The target was a DUF2190 family protein from Hydrogenothermaceae, possibly a single domain of it. Its binding site combined strand residues with neighbouring loops, and the binder was a nanobody, numbered here sequentially along its chain.

Target sequence: MLRYDRDDRVLIKNTGTSDIAANSLVKVGNWVGVAYTDIPAGQEGIIMTRGVFELPVADPTVAIASGDLLQYDGNGGVKPYDSTDTANPKIGKAFAEKIAGETTVLVTLMPELY

Starting nanobody: QVQLQESGGGLVQAGGSLRLSCAVSGSLSDFIALDWYRQAPGKQRELVASLPGQNLIYYADSVKGRFTITRDNAKNTVYLQMNSLKPEDTAVYYCHAKEYSRFYGGRGPGYWGQGTQVTVSS

Co-folded model of the target and the binder:
């Protein structure tokens, strides 16, 4: 038995028909995280559900302030929280400012939000 | 260290088409974003099209429906197909690539090509 449990790495099964690329943000079941390795369709792999990651944004034109609440966009990226989107989970907060025109944002992943 | 080389620019009549290419030294899967920017004289550089992550595509409103960004992972090349060109599309077009960060809390480095001129005459 481990004296110290890590809760930031979660084993998931890729039940989809497409491979999951390493470093991509994915939603598998009720988990959202960053793939640690490639996870072929039908196979198991690890996603990281906590930590600070540079992740792609759904809309580069939108500025995001540090600390803004962020939501999964449904397709491997992030967007500012939109209370009318009930299909996608809140996933964390912006770890730093993203100015308009940038294609990525630093995100601290917070599984407690979903 | 990462090198980007654009090609395919030139002079074209309005309504015409051009295909820009960006050869990348390295695997395209190493980049969190692969982008095309443009800069017209006297204007700020603007994002034209982007492939953020592995699955997302972005186009500026001014080019939607006319421009198409694609990638060829086997050739490590990013393309910008530009159709129905207008004089307003005249600019230097730049390829940009941003690596995935290798560090917790850090950003990946970005790399620029030298640019290729596109000139659209009326």
């Amino acid at each position: 038995m481990l004296r110290y449990d890590r809760d930031d790495r979660v084993l998931i099964k890729n039940t989809g028909t497409s491979d999951i690329a390493a470093n991509s943000l994915v939603k598998v079941g009720n988990w959202v995280g960053v793939a640690y390795t490639d996870i072929p369709a039908g196979q198991e792999g690890i996603i990281m559900t906590r930590g600070v990651f540079e992740l792609p944004v759904a809309d580069p034109t939108v500025a995001i302030a540090s600390g803004d609440l962020l939501q999964y966009d449904g397709n491997g990226g992030v967007k500012p929280y939109d209370s009318t989107d009930t299909a996608n989970p809140k996933i964390g907060k912006a770890f730093a400012e993203k100015i308009a025109g940038e294609t990525t944002v630093l995100v601290t992943l917070m599984p407690e939000l979903y | 260290q990462v090198q980007l080389q654009e090609s395919g620019g030139g002079l074209v009549q309005a309504g015409g088409s051009l295909r820009l290419s960006c050869a990348v030294s390295g695997s395209l899967s190493d980049f969190i974003a692969l982008d095309w920017y443009r800069q017209a004289p006297g204007k700020q550089r603007e994002l034209v099209a982007s492939l953020p992550g592995q699955n997302l595509i972005y186009y500026a409103d001014s080019v939607k429906g006319r421009f198409t960004i694609t990638r060829d992972n086997a050739k490590n090349t990013v393309y910008l197909q530009m159709n129905s060109l207008k004089p307003e599309d005249t600019a230097v077009y730049y390829c940009h690539a941003k690596e995935y960060s290798r560090f917790y809390g850090g950003r990946g480095p970005g790399y620029w090509g030298q640019g290729t001129q596109v000139t659209v005459s009326s």

All structures and outcomes below were predicted computationally, and none was checked by experiment. Each variant was built from, and compared with, the best design so far, termed the incumbent.

## Variant 1: I32H/G106Y/R107I

In the binder, CDR1 Ile32 lay against target Glu54, Leu55, Pro56 and Thr104. In CDR3, Gly106 grazed target Glu54 and Leu106, while Arg107 packed against both and hydrogen-bonded to the target's Glu97 backbone. The variant ranked far worse. No reliable pose emerged, and the loss could not be assigned to one substitution.

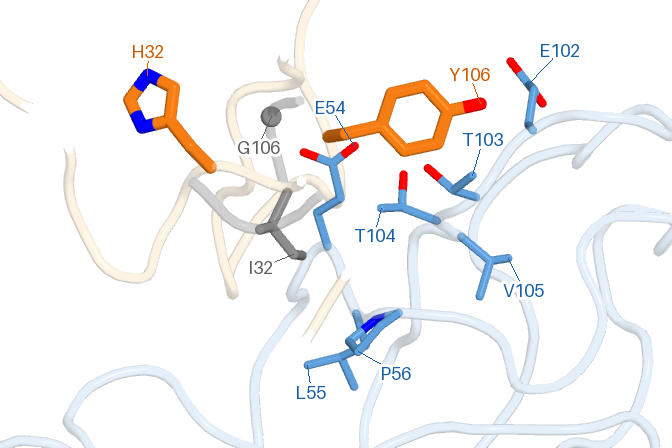
I32H and G106Y overlaid on the earlier pose near target Glu54, Pro56 and Thr104, with old side chains gray, new ones orange and target residues blue. The close-ups each come from a single predicted structure, whose polar contacts are dashed; some don't hold up in repeat predictions, and the text doesn't count them.

## Variant 2: Y58P

Binder Tyr58, in CDR2, rested on target Pro60 and Thr61. With proline there, the predicted effect was strongly negative, and the complex could not be placed confidently. Proline removes both the aromatic ring and the backbone NH, so packing and local structure may both have suffered.

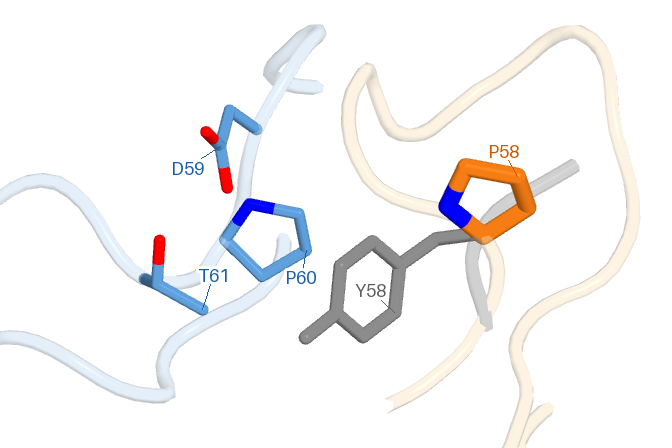
Y58P overlaid on the earlier pose, with target Asp59, Pro60 and Thr61.

## Variant 3: G106Y

Binder Gly106, at the fringe of target Glu54 and Leu106, was now changed alone. This was expected to hurt greatly and gave no dependable pose. Such marginal contacts did not explain the result; CDR3 may need glycine's backbone freedom here.

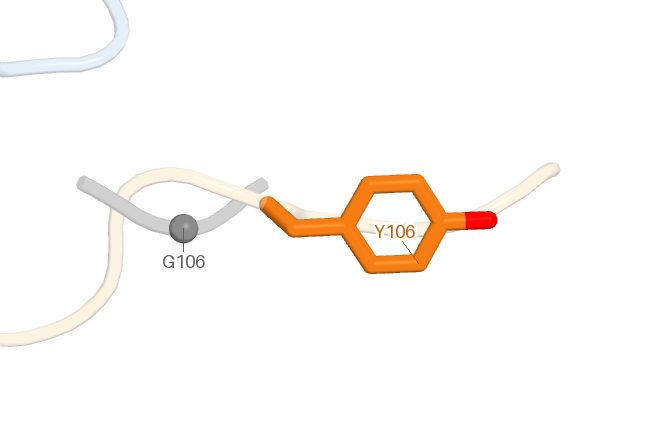
G106Y overlaid on the earlier pose, with no target residue near enough to draw.

## Variant 4: N55R

CDR2 Asn55 packed against target Asn75 and shared a backbone hydrogen bond with it. The arginine variant ranked worse. Arg55 only brushed target Leu25, Val26 and Asn75, suggesting that the long side chain fitted this loop poorly. A new salt bridge from binder Arg107 to target Glu102 did not compensate.

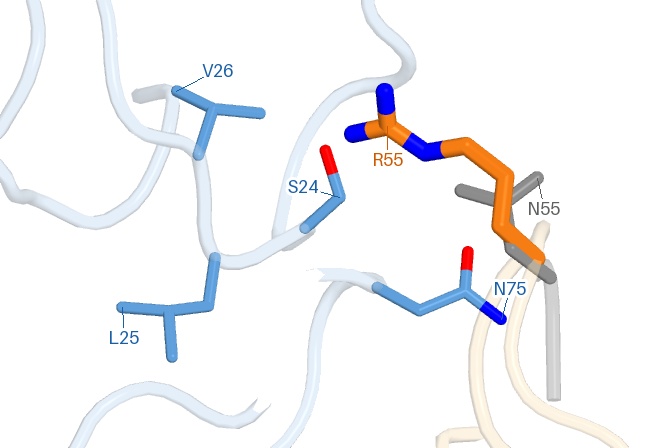
N55R with target Ser24, Leu25, Val26 and Asn75.

## Variant 5: L56E/E99D/R107H

CDR2 Leu56 contacted target Pro56 and Asn75, CDR3 Glu99 grazed target Glu54, and binder Arg107 engaged target Glu54, Glu97 and Leu106. The predicted effect was strongly negative, with no credible pose. Charging a hydrophobic contact and losing the arginine's reach were both plausible causes.

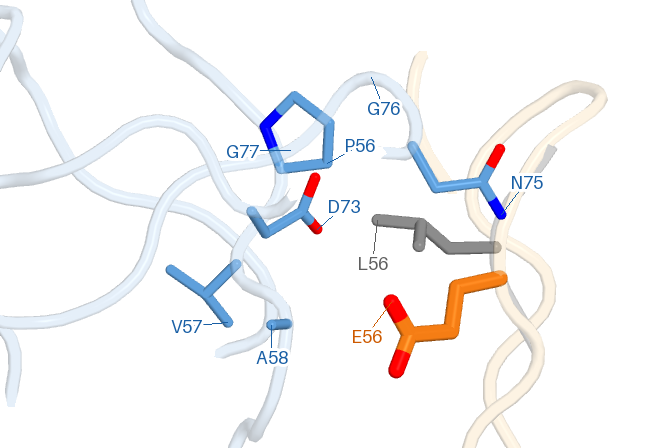
L56E overlaid on the earlier pose, near target Pro56, Asp73 and Asn75.

## Variant 6: L56I

Binder Leu56, lying against target Pro56 and Asn75, was exchanged for its isomer. The variant ranked better and became the incumbent. Ile56 kept both contacts and added target Ala58, while binder Tyr104 gained target Met48. Branching nearer the backbone probably suited this small nonpolar patch.

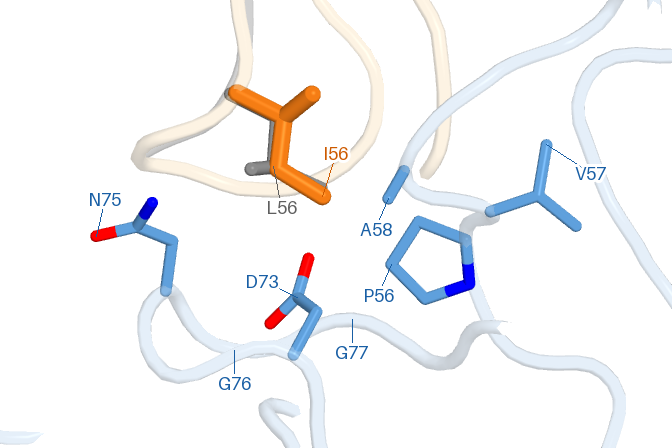
L56I with target Pro56, Ala58 and Asn75.

## Variant 7: P52W/N55H/I56L

In CDR2, Pro52 skimmed target Pro56, Val57 and Thr103, Asn55 met target Asn75, and Ile56 covered target Pro56, Ala58 and Asn75. Together, the substitutions were expected to hurt badly. The pose became uncertain; tryptophan may have been too bulky, though the variant also undid the previous gain.

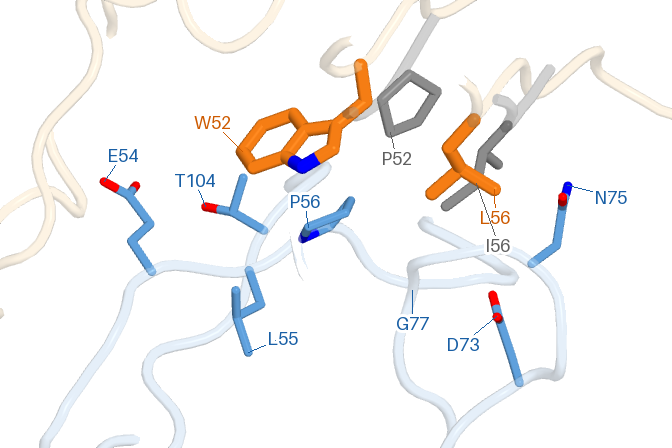
I56L and P52W near target Pro56, Asn75 and Thr104.

## Variant 8: P52D/G53K/Y58P

Binder Pro52 and Gly53 both lightly touched target Pro56, and binder Tyr58 packed against target Pro60 and Thr61. This combination ranked far worse and yielded no trustworthy pose. Because Y58P had been damaging alone, little could be learned about the two added charges.

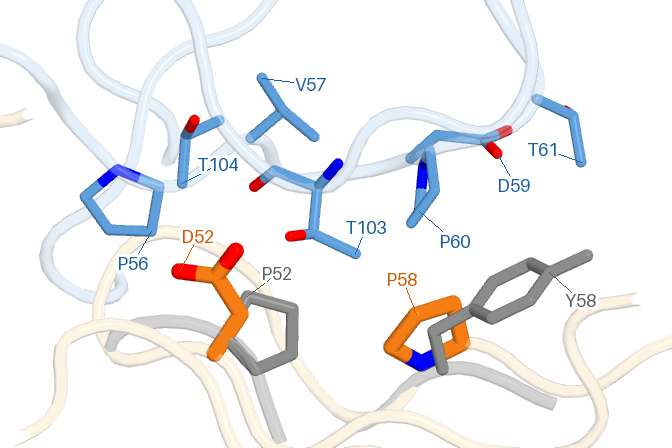
Y58P and P52D overlaid on the earlier pose, near target Pro56, Pro60 and Thr61.

## Variant 9: A33S/R102G/Y104R

CDR1 Ala33 grazed target Thr103. In CDR3, Arg102 had no persistent partner, and Tyr104 lay on target Met48 and Phe53. The predicted effect was positive, and all three substitutions were carried forward.

Ser33 hydrogen-bonded to target Thr103, Gly102 brushed target Asn23 and Phe53, and Arg104 made no lasting contact. Binder Phe103 gained packing against target Tyr36 and Phe53. Either the hydrogen bond or the rearranged aromatic packing could have supplied the benefit.

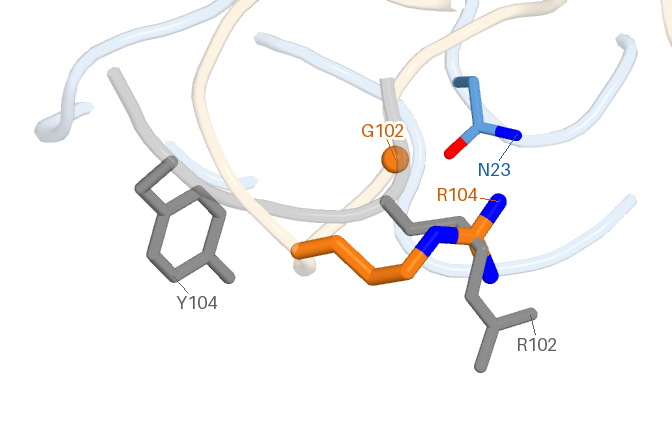
Y104R and R102G near target Asn23, with the old binder overlaid on the new pose.

## Variant 10: I32S

Binder Ile32 spanned target Glu54, Leu55, Pro56 and Thr104. Serine in its place ranked far worse. Ser32 hydrogen-bonded to target Glu54 but lost the other partners, and the pose shifted, separating binder Ile56 from target Ala58 and binder Tyr58 from target Thr61. Isoleucine's nonpolar bulk probably seated the nanobody on this strand.

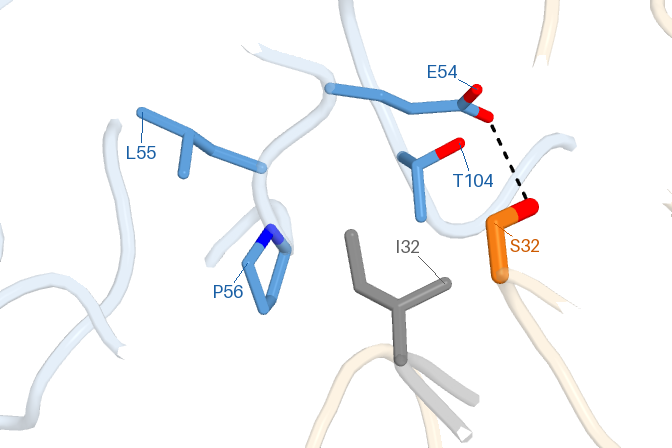
I32S with target Glu54, Leu55, Pro56 and Thr104.

## Variant 11: Y100A

CDR3 Tyr100 leaned on target Asn23. Trimming it to alanine was expected to hurt. Ala100 made no sustained contact, and binder Lys98 stopped packing against target Glu54, although binder Arg107 gained a hydrogen bond to target Thr104. The ring may have both covered Asn23 and steadied its own loop.

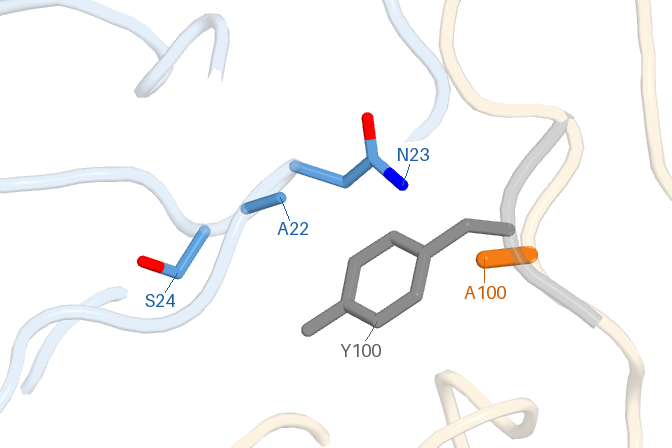
Y100A with target Ala22, Asn23 and Ser24.

## Variant 12: D35R

Binder Asp35, at the end of CDR1, only just reached target Thr103. The charge reversal had a strongly negative predicted effect. No convincing pose remained to explain it, although a long arginine might have crowded the interface.

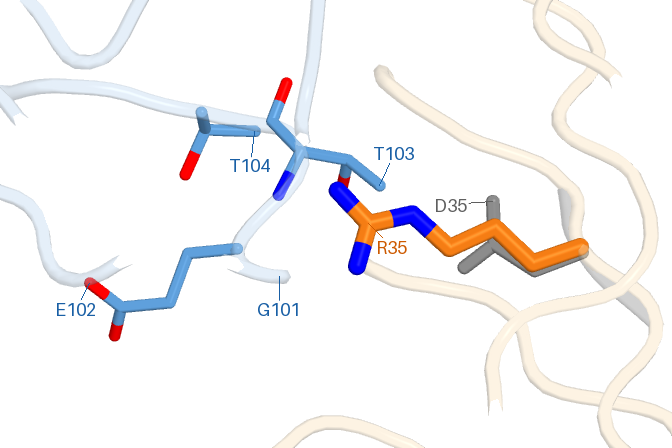
D35R overlaid on the earlier pose, with target Gly101, Glu102, Thr103 and Thr104.

## Variant 13: P52I/Y58T/F103L

Binder Pro52 skimmed target Pro56, Val57 and Thr103, binder Tyr58 covered target Pro60 and Thr61, and CDR3 Phe103 nestled against target Tyr36, Met48 and Phe53. The variant ranked far worse, without a reliable pose. Removing two aromatic rings was a possible cause, but no substitution was isolated.

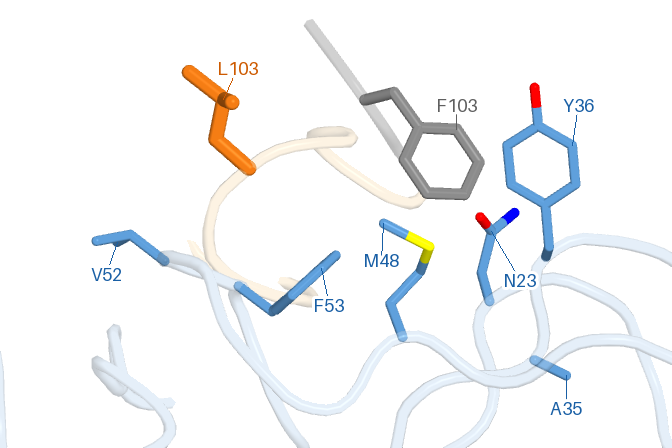
F103L overlaid on the earlier pose, near target Tyr36, Met48 and Phe53.

## Variant 14: S33A/N55G/I56L

Binder Ser33 hydrogen-bonded to target Thr103, binder Asn55 met target Asn75, and binder Ile56 touched target Pro56, Ala58 and Asn75. These substitutions were expected to hurt severely. Ala33 lost the hydrogen bond and Leu56 retained only target Asn75, to which Gly55 formed a backbone-to-backbone hydrogen bond. That bond apparently could not offset the losses.

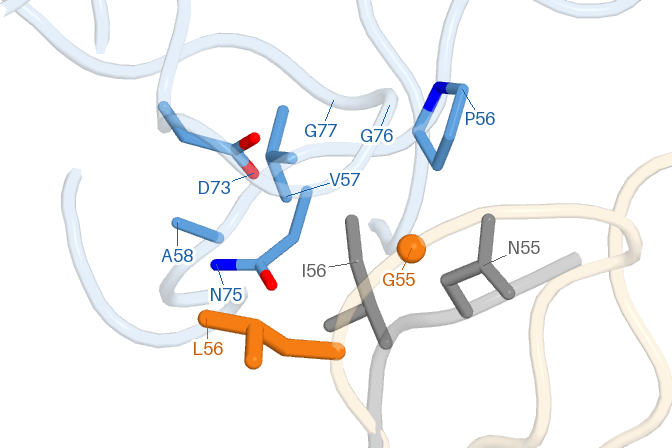
I56L and N55G with target Pro56, Ala58 and Asn75.

## Variant 15: I56R/Y100H/F103Y

Binder Ile56 lay on target Pro56, Ala58 and Asn75, binder Tyr100 on target Asn23, and binder Phe103 on target Tyr36, Met48 and Phe53. The predicted effect was strongly negative.

His100 and Tyr103 kept their predecessors' partners. Arg56 formed a salt bridge with target Asp73 and a hydrogen bond to the target's Asn75 backbone, but left Ala58, while binder Arg107 traded its bond to target Glu97 for a salt bridge with Glu102. The contacts did not readily explain so large a decline, though burying polar groups may have been costly.

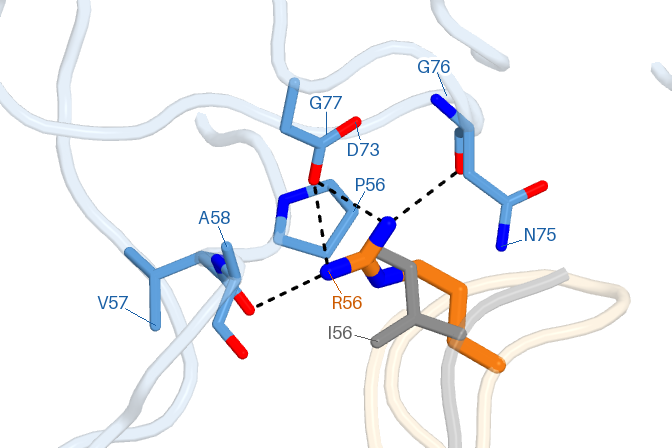
I56R with target Pro56, Ala58, Asp73 and Asn75.

## Variant 16: P52I

Binder Pro52, in loose contact with target Pro56, Val57 and Thr103, was replaced alone. The variant ranked better and displaced the incumbent. Ile52 packed against target Pro56, Pro60 and Thr103, taking over the Pro56 contact from binder Ile56. A medium-sized hydrophobic side chain probably filled space that proline had left open. Variant 13's decline therefore likely involved its other substitutions.

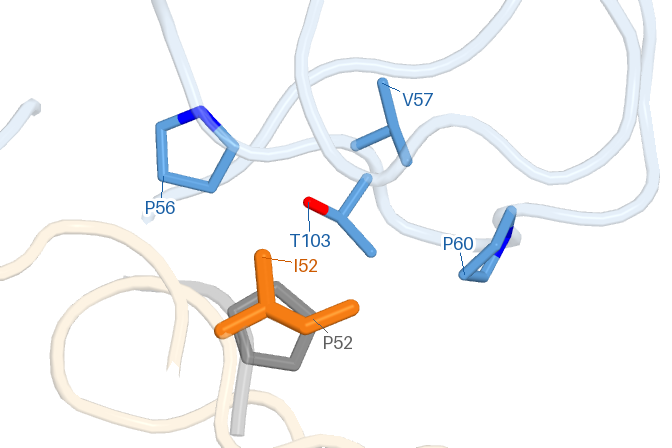
P52I with target Pro56, Val57, Pro60 and Thr103.

## Variant 17: S33D

Binder Ser33 was hydrogen-bonded to target Thr103. Aspartate there was expected to hurt greatly, and no confident binding geometry was found. A larger, charged group may have been hard to accommodate where alanine and serine had fitted.

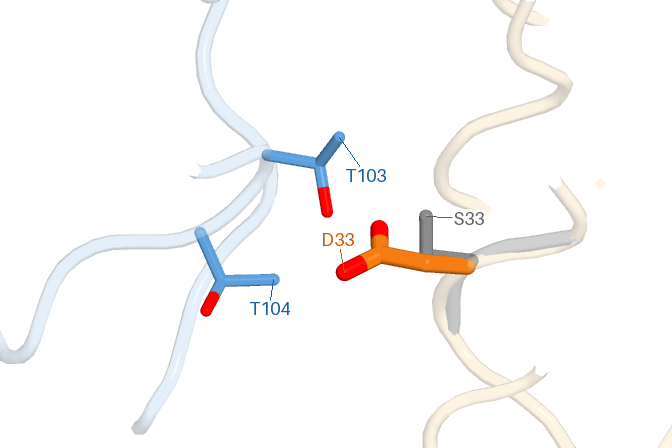
S33D overlaid on the earlier pose, with target Thr103 and Thr104.

## What the predictions favored

The best design overall was variant 16, carrying A33S/P52I/L56I/R102G/Y104R. It ranked far better than the starting nanobody and had a confidently predicted interface.

Final nanobody: QVQLQESGGGLVQAGGSLRLSCAVSGSLSDFISLDWYRQAPGKQRELVASLIGQNIIYYADSVKGRFTITRDNAKNTVYLQMNSLKPEDTAVYYCHAKEYSGFRGGRGPGYWGQGTQVTVSS

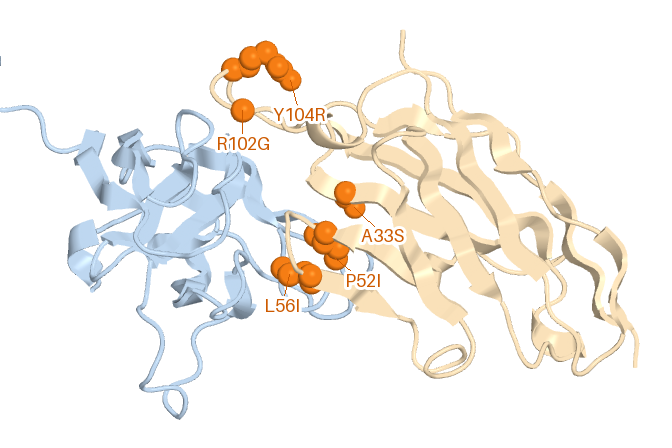
The final complex, with the target pale blue, the binder pale orange and side chains differing from the start shown as orange spheres.

The predictions favored branched hydrophobic side chains over the target's Leu55–Pro60 stretch, supplied by binder Ile32, Ile52 and Ile56. Aromatic rings flanked this core: binder Tyr58 on target Pro60 and Thr61, Tyr100 on target Asn23, and Phe103 on target Val34, Tyr36, Met48 and Phe53. The need for Phe103 was never tested alone.

The favored polar contacts joined small, neutral binder Ser33 to target Thr103, and binder Asn55 to target Asn75. Binder Lys98 formed a salt bridge with target Glu54, which also bonded to the binder's Gly108 backbone, and binder Arg107 reached the target's Glu97 backbone. These CDR3 contacts persisted in the final model but were not probed singly.

The predictions argued against shrinking binder Ile32 or Tyr100, putting proline at 58 or tyrosine at 106, and introducing aspartate at 33 or arginine at 35 or 55. Charges at binder position 56 also appeared unfavorable, though only in combinations. Overall, this target was predicted to reward close nonpolar fit more than new polar bonds gained at its expense.